# Designing a minibinder against the regulator TtuA

Target, the HTH-type transcriptional regulator TtuA from Hyphomicrobiales: MRLDQLSGIVAFLKVAETKNFTRAAAELGVTPPSLSEAVKGLEERLGIRLLNRTTRSVGLTEAGAAYLARVRPAAEEIQAAGIALAEAKDRPAGTLRLSLPWIAGPLLIEPLMGKFLAAYPDIRLDLVFDDTFVDIAAVGFDAGVRIGELLDADMIALRATGALKNAVLASPAYLAEHGTPLCPADLVDHRCIAYRFSSTRTVSQWDLVEDGREYGFTPDPHFSANTMPLVVEAAAQGVGLAYTTERLASRHLHDRSLVKVLETFCPTLDPLYVYYPSRRLVPPKLRAFLNFIRAEPN

Starting design, an 85-residue minibinder: MEVRVEKMEFPGIYRITIRDPETGEEITVYLYYGPSMVLFYKDEDGNLNLLDDPDDPLYRAFMEFLSFPRNRRRIRRGIREAREE

The two are predicted to dock like this:
Amino acid sequence: MRLDQLSGIVAFLKVAETKNFTRAAAELGVTPPSLSEAVKGLEERLGIRLLNRTTRSVGLTEAGAAYLARVRPAAEEIQAAGIALAEAKDRPAGTLRLSLPWIAGPLLIEPLMGKFLAAYPDIRLDLVFDDTFVDIAAVGFDAGVRIGELLDADMIALRATGALKNAVLASPAYLAEHGTPLCPADLVDHRCIAYRFSSTRTVSQWDLVEDGREYGFTPDPHFSANTMPLVVEAAAQGVGLAYTTERLASRHLHDRSLVKVLETFCPTLDPLYVYYPSRRLVPPKLRAFLNFIRAEPN
Amino acid sequence: MEVRVEKMEFPGIYRITIRDPETGEEITVYLYYGPSMVLFYKDEDGNLNLLDDPDDPLYRAFMEFLSFPRNRRRIRRGIREAREE
């Protein structure tokens, strides 16, 4: 690998990030002509154009986009390698930052958190609960937890549960007053509590199945929240119907403050997985967590 | 939501179109499907640009779409089918 190959790659990545040669040059501490020549040299050595340049804009060719997608993670791994080596020789310590769906609280974290932190007193858990999908590398999470498999081929996935199941939930008092829905079409006549995604503020769709067909119902809510536990609690107080993973409402189902309705219309979901990038050395804090999950199955 | 996946000219890049059949609203994202998933949008000049700003409405909409395992399966299946053509 040549020294000028690395400088060309760094130049290309910065231009792609900023979408502006002048800004990229300033951030790298070089002149715009020098930056342009570095990218041009890279393109010449590869024999392919990576950028399109007009008087209005700088953008990627398809080849440039594909090259970026391969090189950007590699560059990030090079930057991370020194940190990972320093951490690898130490005992598990530092902040372990995780991105999780709401269901991962009762299913994964609550059963293990006391024992885990007792076993690893130098680890600090930083948990961010949001059902919105997150690029864990870009936001600085060590790992993520999600229902079902990811699209990223390089993510390693540790299965954390068996299959999950969604449920439509209602209090007995609500059903006594408003009747019991018998099919998905009945939902239009009911008060449906909505989960609202934090980032888009959109109402989450209820994914149901009727006669083998997928049926998407979007509530028109009089009550909505961006935390699923509060949606469940509102249902338990008779505010309306809620839709979520039934394990999130296990306590309410056990004490009968909630019951399931439309059961035959609710799908089975894939398991919960813990996922992390395969290209990084696994820091001791993350390895400790993954091993703890393997040893304490749910 | 209706999902269509089409190969682009360069291998590994796919155009993903998601359409709401009730409103007719449609979003288009370009995805590199390989070791890492990387997202792009097409600008007015037809060039690809990184789609990685968490404040970008297109980014937020697509990440919300990906929050559902069934949608990730639809995309994976669409890519597999596009590769076979």
């Amino acid at each position: 690998m040549r020294l000028d190959q690395l400088s060309g790659i760094v130049a290309f990545l910065k231009v792609a990030e900023t979408k502006n040669f002048t800004r990229a040059a300033a951030e790298l501490g070089v002149t715009p002509p020098s930056l342009s020549e570095a990218v041009k040299g890279l393109e010449e050595r590869l024999g392919i154009r990576l950028l399109n340049r007009t008087t209005r804009s700088v953008g990627l060719t398809e080849a440039g986009a594909a090259y970026l997608a391969r090189v950007r993670p590699a560059a990030e791994e090079i930057q991370a390698a020194g940190i990972a080596l320093a951490e690898a020789k130490d005992r598990p310590a530092g902040t372990l930052r995780l991105s999780l769906p709401w269901i991962a609280g009762p299913l994964l974290i609550e059963p293990l958190m006391g024992k885990f932190l007792a076993a690893y007193p130098d680890i600090r858990l930083d948990l961010v609960f949001d059902d919105t999908f997150v690029d864990i590398a870009a936001v600085g999470f060590d790992a993520g937890v999600r229902i079902g498999e990811l699209l990223d081929a390089d993510m390693i996935a540790l299965r954390a549960t068996g299959a999950l199941k969604n449920a439509v939930l209602a209090s007995p008092a609500y059903l006594a007053e408003h009747g019991t829905p018998l099919c998905p079409a009945d939902l239009v006549d009911h008060r449906c509590i909505a989960y609202r995604f934090s980032s888009t503020r959109t109402v989450s769709q209820w994914d149901l199945v009727e006669d083998g067909r997928e049926y998407g119902f979007t509530p028109d809510p009089h009550f909505s929240a961006n935390t699923m536990p509060l949606v469940v609690e509102a249902a338990a107080q008779g505010v309306g119907l809620a839709y979520t993973t039934e394990r999130l409402a296990s306590r309410h189902l056990h004490d009968r403050s909630l019951v399931k309705v439309l059961e035959t219309f609710c799908p089975t979901l894939d398991p919960l997985y813990v996922y992390y990038p395969s290209r990084r050395l696994v820091p001791p804090k993350l390895r400790a967590f993954l091993n703890f999950i393997r040893a304490e199955p749910n | 939501m209706e999902v269509r996946v089409e190969k682009m000219e360069f291998p590994g890049i796919y155009r993903i179109t998601i359409r709401d059949p009730e409103t007719g609203e449609e979003i288009t994202v370009y995805l590199y499907y390989g070791p890492s998933m990387v997202l792009f949008y097409k600008d007015e000049d037809g060039n690809l640009n990184l789609l990685d700003d968490p404040d970008d409405p297109l980014y937020r909409a697509f990440m919300e779409f990906l929050s559902f395992p069934r949608n990730r399966r639809r995309i994976r299946r669409g890519i597999r089918e596009a590769r076979e053509e």

The site had two main parts. The binder's sheet and loops covered the target's L60 strand and the helix running from E62 to R72. Its two helices met target loops bearing F133, L151 and F197. All structures and binding effects described here came from computation, not experiment.

## The sheet edge and first helix

Round 1 combined L48K, E64R, L66K and F68I, and predicted binding was greatly reduced. No reliable complex could be modelled. Binder L48 had rested against target E62 and A65, L66 against target F133, and E64 and F68 against target F197. Placing positive charges at largely nonpolar contacts was probably costly, although no single replacement could be blamed.

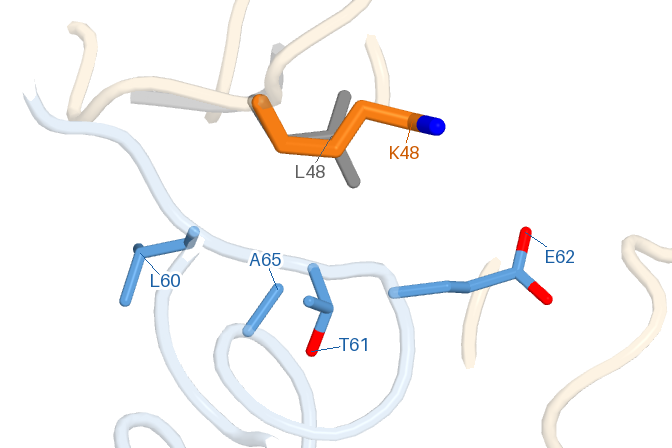
L48K beside target L60, E62 and A65, with the old side chain gray, the new one orange and target residues blue. Only one of the repeated predictions is pictured each time, with dashes for its possible hydrogen bonds; the text counts only contacts that most of the models share.

Round 2 made L48A alone, which reduced predicted binding. Alanine kept the backbone hydrogen bond to target L60 and touched that residue, but no longer reached target E62 or A65. Binder M8 and E9 also lost contact with target E62. Backbone pairing apparently needed the support of a larger nonpolar side chain.

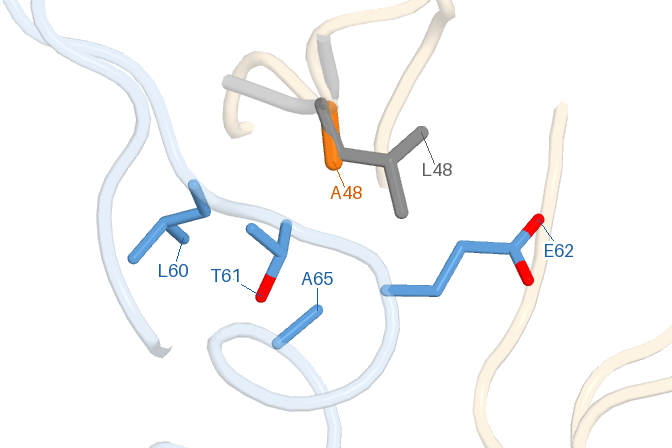
L48A beside target L60, E62 and A65.

With F68Y in round 3, predicted binding was essentially unchanged. Tyrosine preserved the ring contact with target F197, reached target Q205 and hydrogen-bonded to its backbone. Nearby, binder S67 lost its bond to the backbone of target D131, so gains and losses may have cancelled. The starting sequence remained the best design so far.

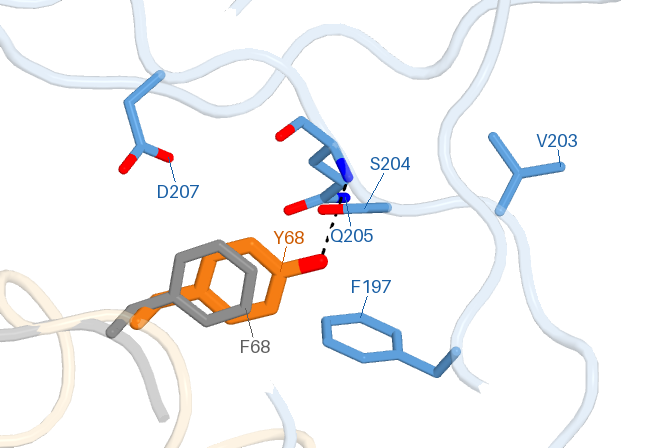
F68Y near target F197 and Q205.

Round 4 introduced F40R, D45F, N47D and L66V. Predicted binding fell sharply, and the model found no convincing bound arrangement. Binder F40 had covered target L60, A65 and L68, a nonpolar patch ill suited to arginine. The other replacements removed binder D45's salt bridge to target R56, altered the amide bonded to target N52 and shortened the side chain against target F133. Any of these could have contributed.

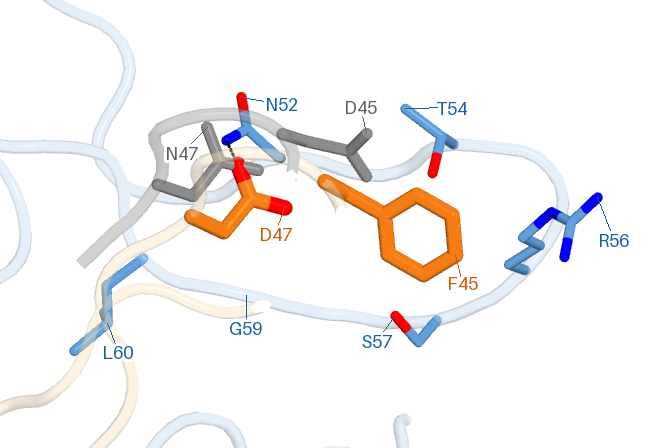
N47D and D45F near target N52, R56 and S57.

In round 5, M63T left predicted binding about the same and was not kept. Methionine had touched target F133 and V134. Threonine gave up V134 but stayed against F133 and formed a backbone hydrogen bond with it, suggesting that a long side chain was dispensable here.

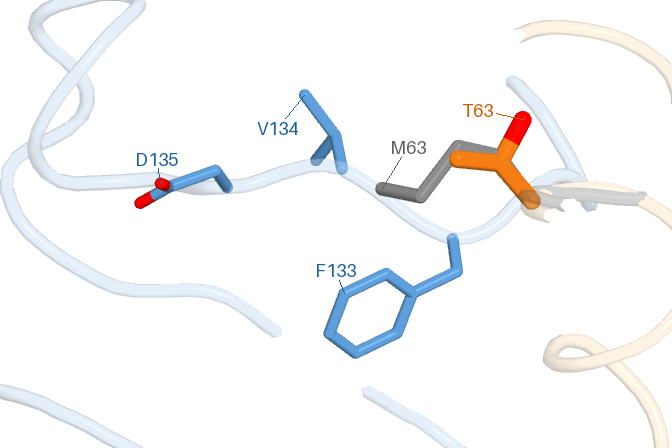
M63T beside target F133 and V134.

## Around the target's helix and the L151 loop

F10N, I13H and R72Y together, in round 6, greatly reduced predicted binding. Binder F10 and I13 had lain over target E62 and A66, while binder R72 had donated hydrogen bonds to the backbone of target I147 and E149. The variant thus made a nonpolar cover polar and removed an arginine well suited to backbone carbonyls. Without a dependable modelled complex, these effects could not be separated.

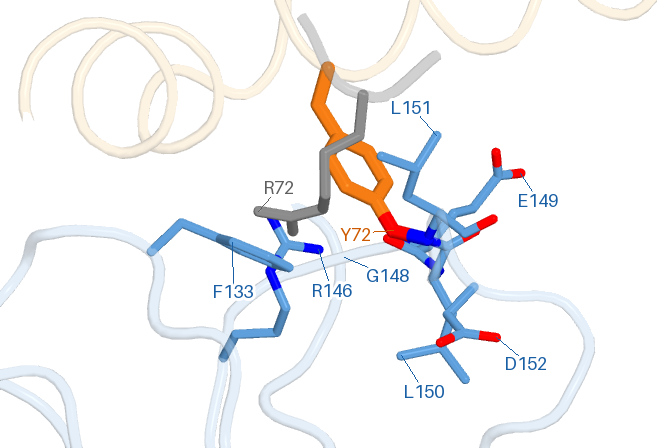
R72Y near target F133, E149, L150 and L151.

Round 7 brought M8T, F10V, D52W and E64S, and a large reduction in predicted binding followed. Again the binder could not be placed with confidence. Binder M8 and F10, both against target E62, had been shortened. The salt bridge from binder D52 to target R72 was no longer possible, and serine lacked the reach of binder E64 toward target T200 and T202. The losses may have added up.

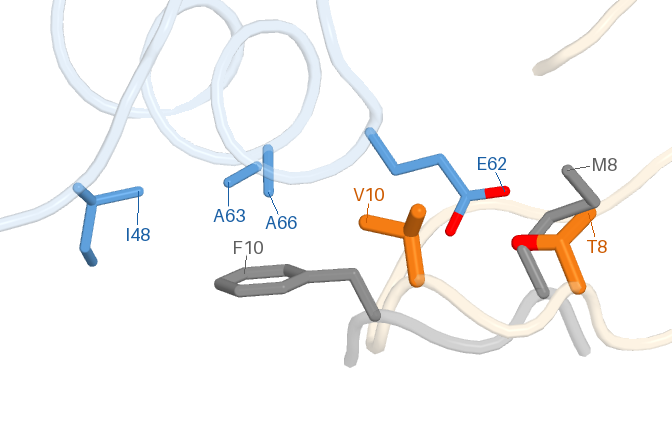
F10V and M8T near target E62, A63 and A66.

After N47H in round 8, predicted binding was effectively unchanged. Histidine still lay against target N52 and G59, but hydrogen-bonded to target S57 instead of N52. One polar contact seemed to substitute for another, and the replacement was not retained.

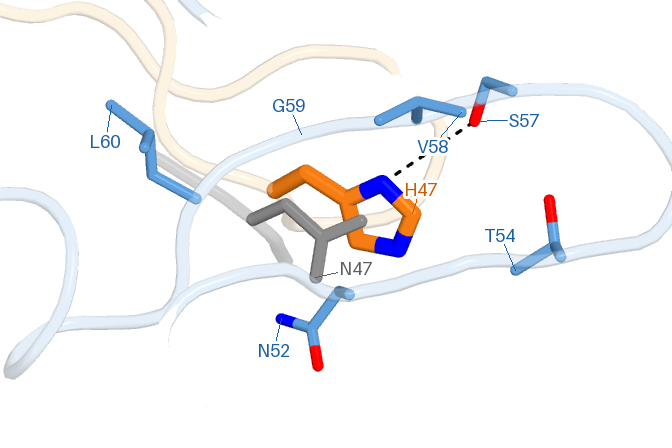
N47H among target N52, S57 and G59.

Round 9 made P35G, and predicted binding improved. Proline had touched target R70 and D154, with backbone hydrogen bonds to target A153 and D154. Glycine kept only the bond to A153, but neighboring binder S36 now bonded to target D154, and binder M37 settled against target D152. Glycine's flexibility probably let the loop fit more comfortably. This became the best design so far.

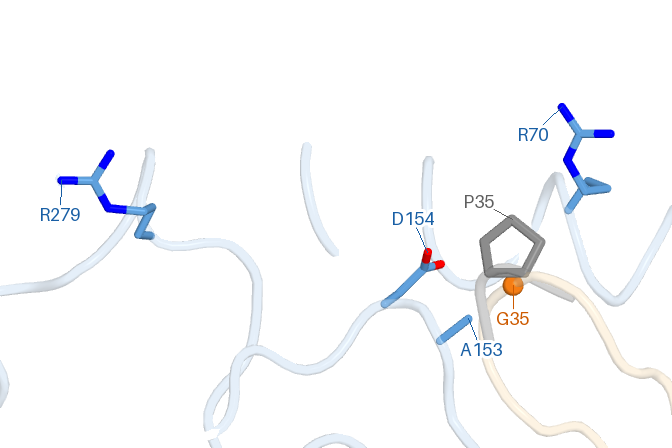
P35G near target R70, A153 and D154.

Building on it, round 10 added M37T, D52E and F68Y, which improved predicted binding. Threonine gave up methionine's contact with target L151 but stayed against target D152 and hydrogen-bonded to the backbone of target A153. Glutamate maintained the salt bridge to target R72, and tyrosine again reached target Q205. F68Y had been neutral alone, hinting that the gain came from the other replacements or from the combination. All three were carried forward.

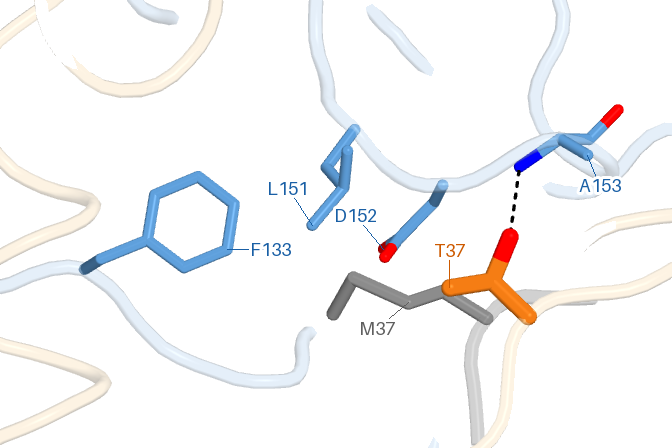
M37T beside target L151, D152 and A153.

Round 11 tried F10A, G35P and E52D. Predicted binding was reduced relative to the round 10 design. Alanine kept contact with target E62 but lost target A63 and A66. Proline regained target R70 at the expense of a backbone hydrogen bond that glycine had by then formed with target R279. The shorter aspartate lost the salt bridge to target R72. Each change plausibly cost something, and none was kept.

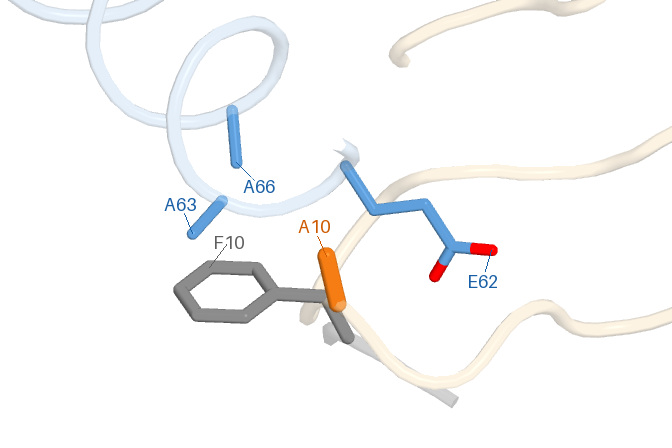
F10A facing target E62, A63 and A66.

## The sheet edge and both helices

The combination of L48F, L50A, M63I and R73T in round 12 reduced predicted binding. Phenylalanine retained leucine's contacts with target L60, E62 and A65, and isoleucine still met target F133. Binder A50, however, could not reach target L68, and binder T73 lost arginine's salt bridges to target E214 and D270. These two truncations were the likelier causes.

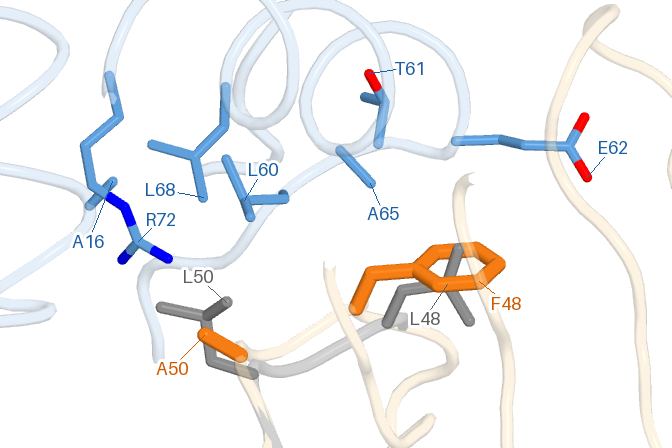
L48F and L50A near target L60, A65, L68 and R72.

In round 13, L31F, R70E and R72Y greatly reduced predicted binding. Phenylalanine gained a firmer contact with target L151. Tyrosine met target F133 and L151, bonding to the latter's backbone, but lost arginine's bonds to target I147 and E149. At binder position 70, a salt bridge to target D207 gave way to two neighboring negative charges. That repulsion probably hurt, and so may R72Y, which was also present in round 6.

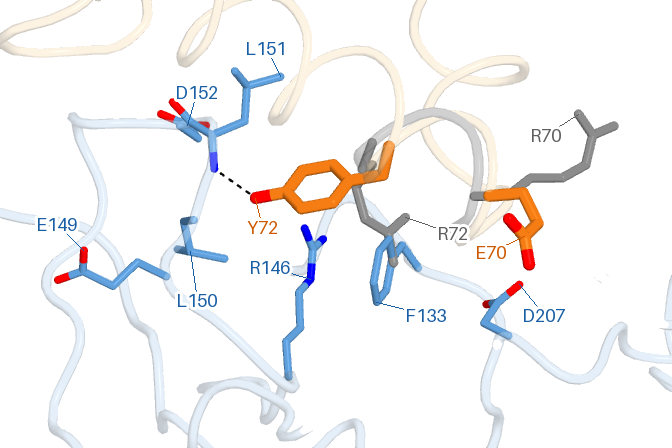
R72Y and R70E near target E149, L151 and D207, with the old binder superimposed on the new pose.

Round 14 made F10M, L48F, N49F and S67A in the round 10 design, and predicted binding improved. Methionine preserved the coverage of target E62, A63 and A66, and binder F48 held the contacts around target L60. Binder F49 stayed against target K19 and extended to target G59. Alanine lost serine's hydrogen bond to the backbone of target F133, but fitted against target T132 and F197. Broader nonpolar contact may explain the gain, though no replacement was isolated. All four were kept.

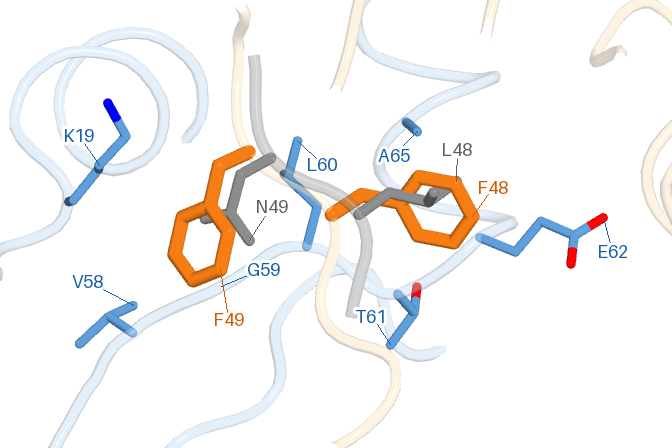
L48F and N49F near target K19, G59, L60 and A65.

## What the target asks of a binder

The round 14 design was the best overall, with a confidently modelled interface and much stronger predicted binding than the start. It carried F10M, P35G, M37T, L48F, N49F, D52E, S67A and F68Y.

Final sequence: MEVRVEKMEMPGIYRITIRDPETGEEITVYLYYGGSTVLFYKDEDGNFFLLEDPDDPLYRAFMEFLAYPRNRRRIRRGIREAREE

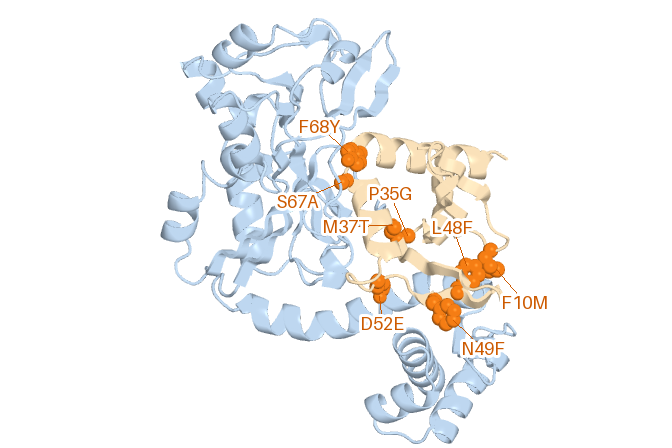
The final complex, with the target pale blue, the binder pale orange and side chains that differ from the start shown as orange spheres.

The predictions favored sizeable nonpolar side chains at binder positions 10, 13, 40, 48 and 50, covering target L60 and the adjoining helix, with position 48 also pairing to the L60 backbone. They favored glycine over proline at binder position 35, beside the target's A153 loop. Only positions 35 and 48 among these were tested singly.

Elsewhere, the best model placed binder L66 against target F133 and an aromatic ring at binder position 68 against target F197. Binder acids at positions 45 and 52 met target R56 and R72, and binder E64 bonded to target T200 and T202. Binder arginines at 70, 72 and 73 met target D207, the backbone around E149, and E214, respectively. Binder positions 47 and 63 tolerated the single replacements tried.

The predictions argued against shrinking the nonpolar cover, introducing charges into it, or giving up the second helix's arginines, particularly for an acid facing target D207.